Client: What surface does this minibinder cover on its target, a DinB-like domain-containing protein from Bacillaceae?

Target: MPITKEELLKHNRHVSLWVHSLNELSEEKWRKPIAENKWTVAEIISHLSAWDLYIIEHRLAIENEDFPISPIVEKFNTTAAEYARNHSKETILNEFAVNRQKLIECIENIDVQKLQTPFYRNLTILQYLGGFIEHDLHHQKQILDVI

Starting binder: MKARIVNAFADGDDDYVLFTVKNNDGSVTYFSAPPKTDKEFEEAFNEVFEYAKKESGDENFSKKYQLADLAEIAKEQGSTRLYKRLLKLYKKAQ

This is the structural model for those sequences.
């Protein structure tokens, strides 16, 4: 299914509203692993927030000469999970809101034609960011299944 | 350009994998799965591979070449678990 700029923005705004609603979770549910030996709700939201910021600063902000070297994904994700274990629900939710809003603004400011230019591994910018819709929905389902 | 699996992404400790296929017409199809075992990962990859092969219409569509390319992508991403899983399938493929 082709994704449009409008659909990408609609998704990101809806996810931001949904994550905000997690403010109503008890601390017990906020810190509940989604499955045995897996991330908690807090760790998942921190993970999403960290990737939003990385994409803004290192994928979307950089001139399209070379695709930047990726972080070591497993270390990057471990760091985001550790951050969640050491910070409050309020801090993590506020940071997600700031980062996702910044991502939305970045997308809004990229004109439609540029979104359709090659970006990564024969994907356009739009197609690259569209993959993160699937990623958001995956984690949303994980959280909804346990709260 | 004929269809190809152009990307694979995983969360590391999570059982999530996302494959992206660029179709013949330039659109993309996303395939995601939570493969909890190496067998489930192989099954997820094979589903995506068969889709891409059919979409391409290329009788010479090579599983081994697709796996090699995806393993290189995983290496570039620093996705160690994904890389090892893809490499295992690569060594198995003819």
């Amino acid at each position: 299914m082709p994704i449009t700029k409008e659909e990408l923005l609609k998704h990101n705004r809806h996810v931001s509203l949904w994550v905000h609603s997690l403010n109503e979770l008890s601390e017990e549910k906020w810190r509940k692993p989604i499955a045995e030996n897996k991330w908690t709700v807090a760790e998942i939201i921190s993970h999403l927030s960290a990737w939003d910021l990385y994409i803004i600063e290192h994928r979307l902000a950089i001139e399209n000469e070379d695709f930047p070297i990726s972080p070591i994904v497993e270390k990057f994700n471990t760091t985001a999970a550790e951050y969640a274990r050491n910070h409050s629900k309020e801090t993590i939710l506020n940071e997600f809101a700031v980062n996702r809003q910044k991502l939305i603004e970045c997308i809004e400011n990229i004109d439609v034609q540029k979104l359709q230019t090659p970006f990564y591994r024969n994907l356009t910018i739009l197609q690259y960011l569209g993959g993160f819709i699937e990623h958001d929905l995956h984690h949303q389902k994980q959280i909804l299944d346990v709260i | 350009m004929k269809a190809r699996i152009v990307n694979a992404f995983a969360d590391g400790d999570d059982d999530y994998v996302l494959f992206t296929v660029k179709n013949n017409d330039g659109s993309v199809t996303y395939f995601s799965a939570p493969p909890k075992t190496d067998k489930e990962f192989e099954e997820a990859f094979n589903e995506v591979f068969e889709y891409a092969k059919k979409e391409s219409g290329d009788e010479n569509f090579s599983k081994k070449y697709q796996l090699a390319d995806l393993a290189e992508i995983a290496k570039e991403q620093g996705s160690t678990r994904l890389y090892k899983r893809l490499l295992k399938l690569y060594k198995k493929a003819q």

Consultant: It covers a histidine-rich helical face and the neighboring loops. All structures and binding effects described here are predicted by a model, not measured in a laboratory.

Client: The first step is N7H, in the binder's first strand. What happens?

Consultant: It comes out ahead in the prediction and becomes the baseline, the design later substitutions build on. Asparagine only grazes target Y120 and L123, whereas histidine rests against both. Its ring probably suits those largely nonpolar side chains, although binder T20 loses contact with target L123.

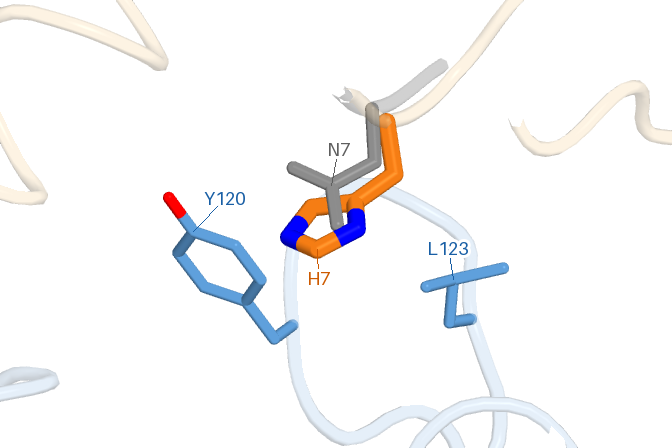
N7H beside target Y120 and L123, with the old side chain gray, the new one orange and target residues blue. Throughout, dashed lines are the polar contacts of just the one model drawn; the text counts only contacts that most of the models share.

Client: What about Y30H, in the third strand?

Consultant: The calculation disfavors it. Tyrosine lies across target G130, G131 and E134 and hydrogen-bonds to the backbone of Q127. Histidine loses that bond and the G130 contact, perhaps because it is shorter.

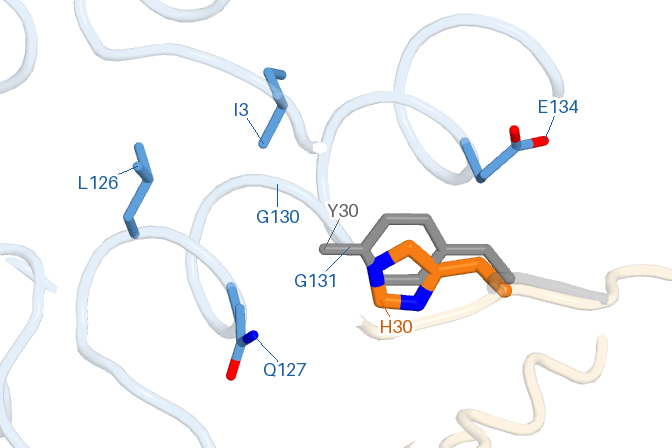
Y30H with target Q127, G130, G131 and E134.

Client: And I73Y, in the second helix?

Consultant: The prediction is about level, so isoleucine stays. Tyrosine preserves the contact with target R121 and adds packing and a hydrogen bond to Y120. Losses elsewhere, including the salt bridge from binder E76 to target R121, may offset this.

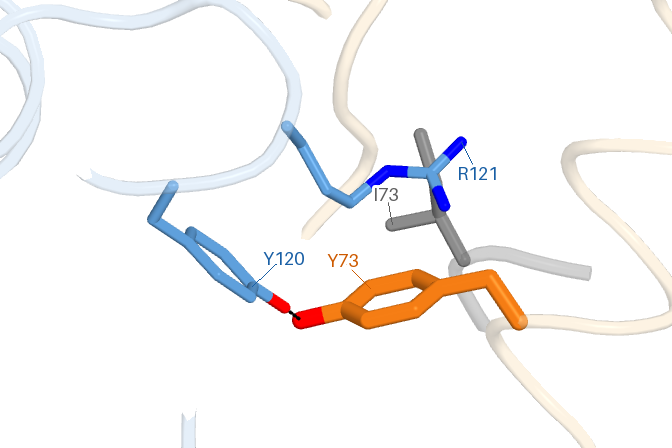
I73Y near target Y120 and R121.

Client: How does I73V fare?

Consultant: It is predicted to bind more tightly and joins the baseline. Valine leans on target R121 as isoleucine does, while binder D14 loses contact with target W39. These contacts do not explain the gain.

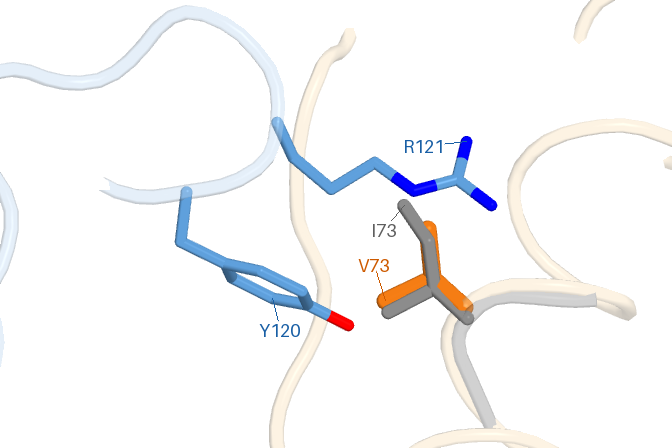
I73V near target Y120 and R121.

Client: What does K22Y do in the second strand?

Consultant: Predicted binding hardly changes, and lysine remains. Its hydrogen bonds to target Q127 and the N122 backbone give way to a ring resting on N122, and binder T20 regains target L123. It looks like an even trade.

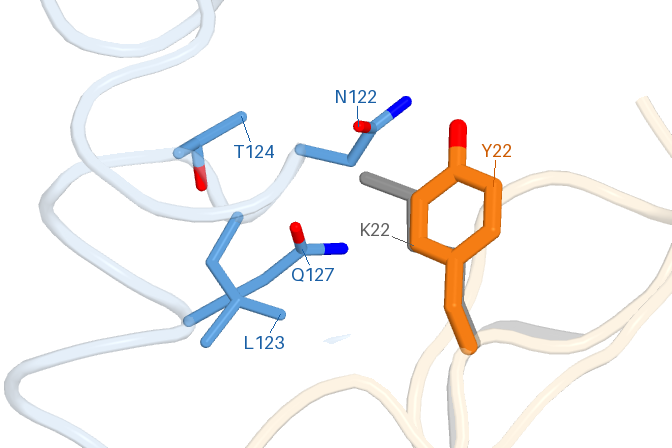
K22Y with target N122, L123 and Q127.

Client: Back in the third strand, what about Y30T?

Consultant: That step comes out behind in the prediction. Threonine merely brushes target E134, giving up tyrosine's cover of G130 and G131 and its bond to Q127. Glycines leave the helix backbone exposed, a surface that a broad ring probably covers better.

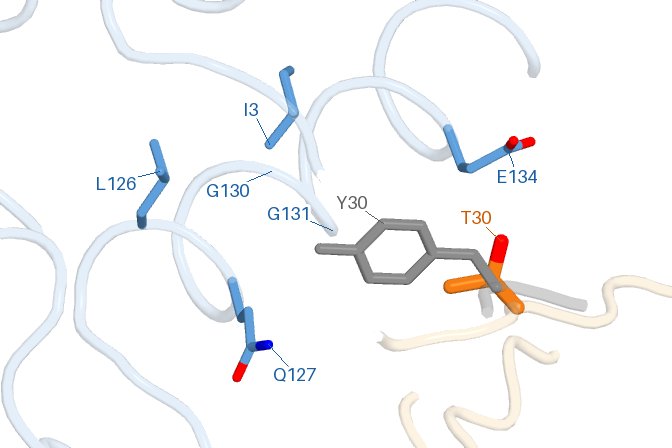
Y30T with target Q127, G130, G131 and E134.

Client: And Y30M?

Consultant: It is predicted to bind more weakly, so tyrosine stays. Methionine reaches target G130 and G131 but loses the E134 contact and the Q127 bond. Covering the glycines alone seems insufficient.

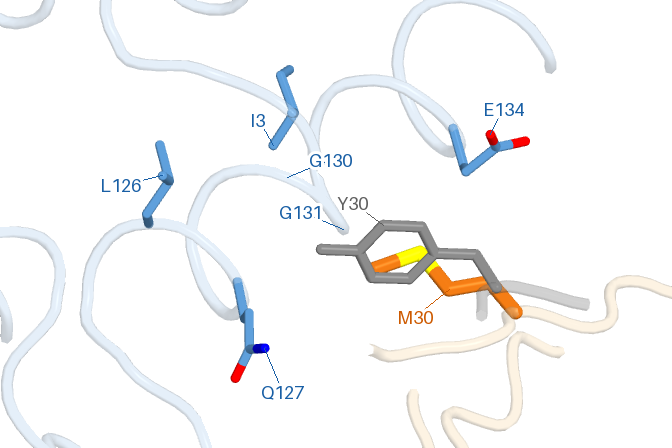
Y30M with target Q127, G130, G131 and E134.

Client: What comes of D13H, in the loop after the first strand?

Consultant: The calculation has no real preference, and the baseline stands. Aspartate skims target K38, E74 and T78; histidine settles against W39 instead, with no apparent benefit.

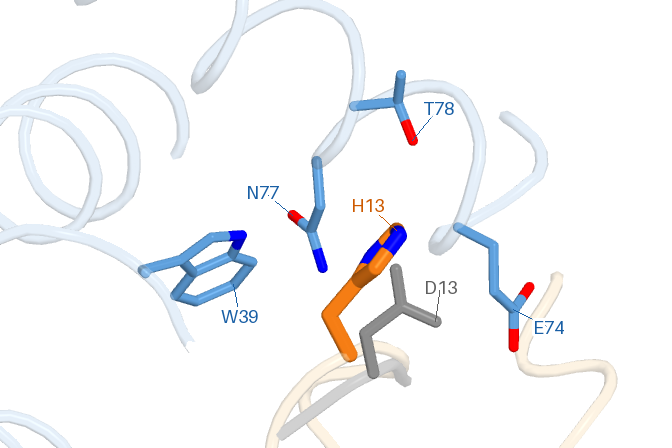
D13H among target W39, E74 and T78.

Client: And D11E, in the same loop?

Consultant: It roughly ties in the prediction and is not kept. Both acids hydrogen-bond to target H47, H135 and H139. Glutamate adds packing against target H47 but loses a backbone hydrogen bond with N77. The histidine cluster appears to accept a carboxylate at either length.

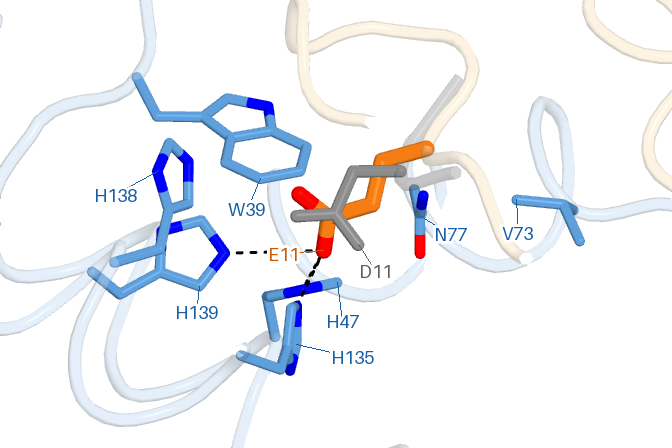
D11E with target H47, N77, H135 and H139.

Client: What about E72Q, in the second helix?

Consultant: Computed binding is much the same, so glutamate remains. Either side chain scarcely reaches target R121, which may be why removing the charge matters little.

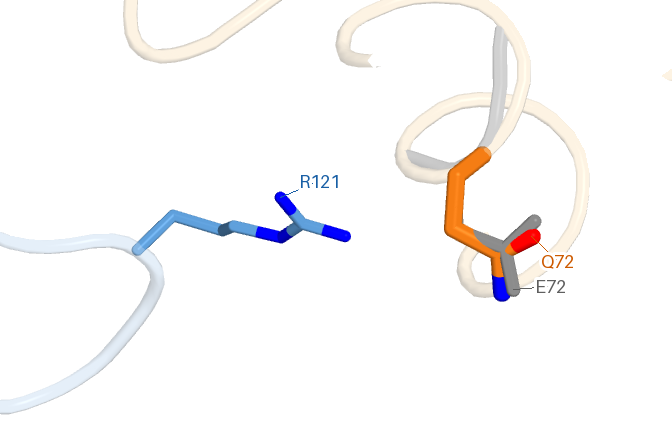
E72Q beside target R121.

Client: How does Y16D do, in the loop before the second strand?

Consultant: It falls far behind in the prediction. Tyrosine lies against target H135 and H138 and hydrogen-bonds to the H135 backbone. Aspartate instead forms a salt bridge with target K38 and hydrogen bonds to H138 and Q142. These apparently cannot replace the ring, though contacts also shift at binder H7, F9 and D11.

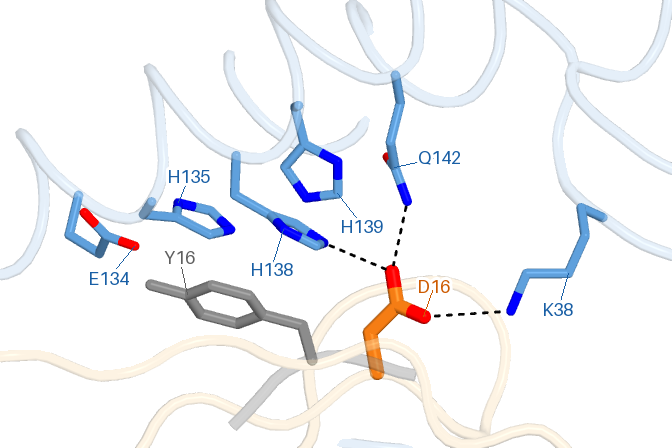
Y16D with target K38, H135, H138 and Q142.

Client: What happens with H7S, in the first strand?

Consultant: The calculation disfavors this substitution, so histidine stays. Serine hardly reaches target Y120 and leaves L123, while binder E76 loses its bonds to target Y120 and R121. Like asparagine, serine seems too small for this patch.

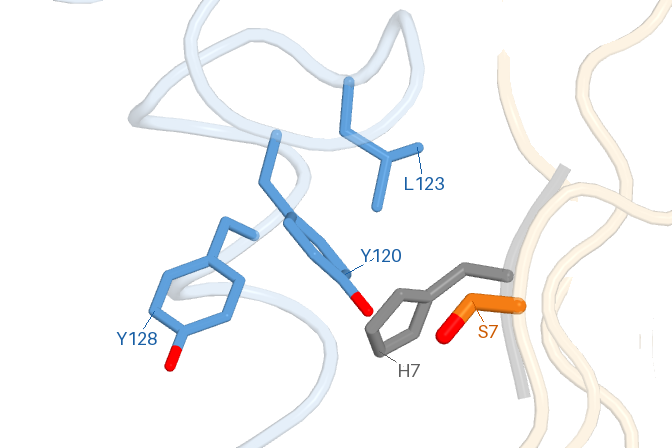
H7S near target Y120, L123 and Y128.

Client: And D69Y, in the second helix?

Consultant: It is about neutral in the prediction, leaving the baseline unchanged. Aspartate's salt bridge with target R121 becomes a ring contact. Arginine can pair with acids or aromatic rings, plausibly to similar effect here.

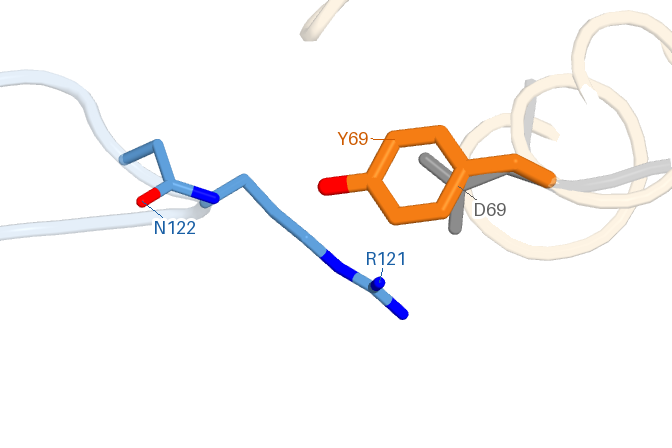
D69Y beside target R121 and N122.

Client: What about Y16N, back in the loop?

Consultant: It is predicted to bind far more weakly. Asparagine still touches target H138 but loses tyrosine's packing and backbone bond at H135. Since asparagine is neutral, charge alone is unlikely to explain the aspartate result.

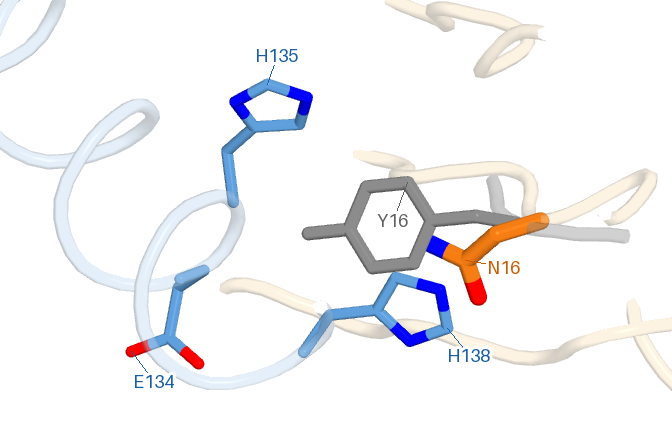
Y16N with target E134, H135 and H138.

Client: And Y16F?

Consultant: This step is favored by the calculation and enters the baseline. Phenylalanine gives up the hydrogen bond but stays against target H135 and H138 and adds E134. Binder F9 also gains target F132, and binder D14 gains target W39 and H138. The ring, rather than the hydroxyl, seems to matter.

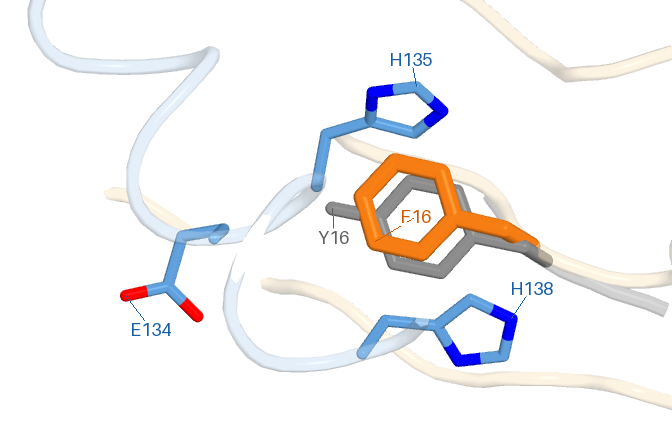
Y16F with target E134, H135 and H138.

Client: From there, what does F16I do?

Consultant: The calculation strongly disfavors it, so phenylalanine stays. Isoleucine holds on to target H138 but loses E134 and H135, and binder D11, D15 and S32 lose polar contacts. Being hydrophobic is apparently not enough without a flat ring.

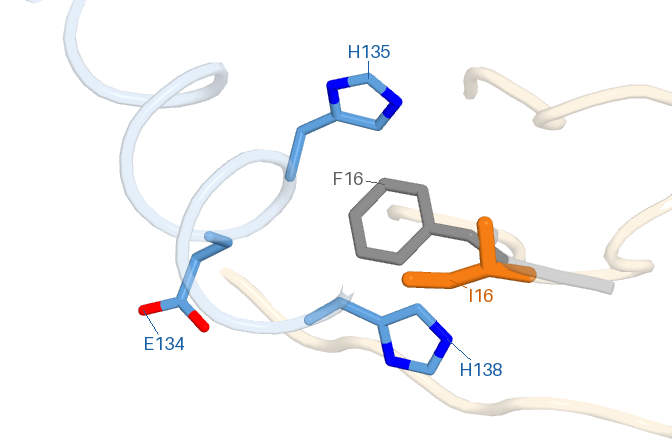
F16I with target E134, H135 and H138.

Client: Which design is best overall?

Consultant: The one carrying N7H, I73V and Y16F, which comes out far ahead of the start in the prediction and has a confidently modelled interface.

Its sequence: MKARIVHAFADGDDDFVLFTVKNNDGSVTYFSAPPKTDKEFEEAFNEVFEYAKKESGDENFSKKYQLADLAEVAKEQGSTRLYKRLLKLYKKAQ

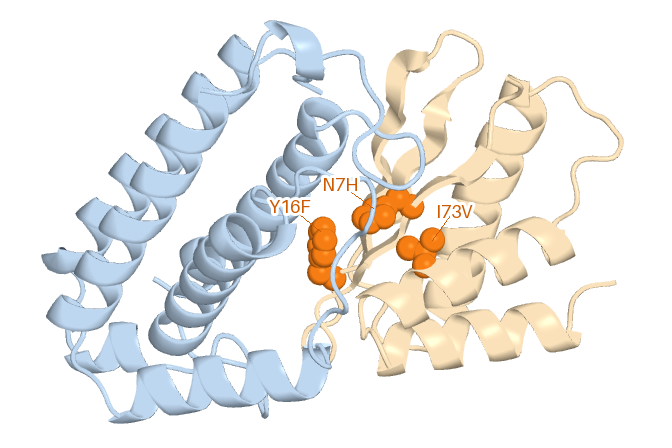
The whole final complex, with the target pale blue, the binder pale orange and side chains that differ from the start as orange spheres.

Client: What does this target want from a binder?

Consultant: Above all, the predictions favor an aromatic ring at binder position 16, against target H135 and H138, with phenylalanine ahead of tyrosine. They also favor histidine at binder position 7, against target Y120 and L123, and tyrosine at binder position 30, spanning the target's glycines and reaching its Q127 backbone. Valine is preferred at binder position 73, for unclear reasons.

Either acid serves at binder position 11, facing the histidine cluster, though no step tests whether the charge is needed. The substitutions at binder positions 13, 22, 69 and 72 make little predicted difference. What to avoid, according to the calculation, is giving up the ring at binder position 16, shrinking the side chain at 7 or losing tyrosine's reach at 30.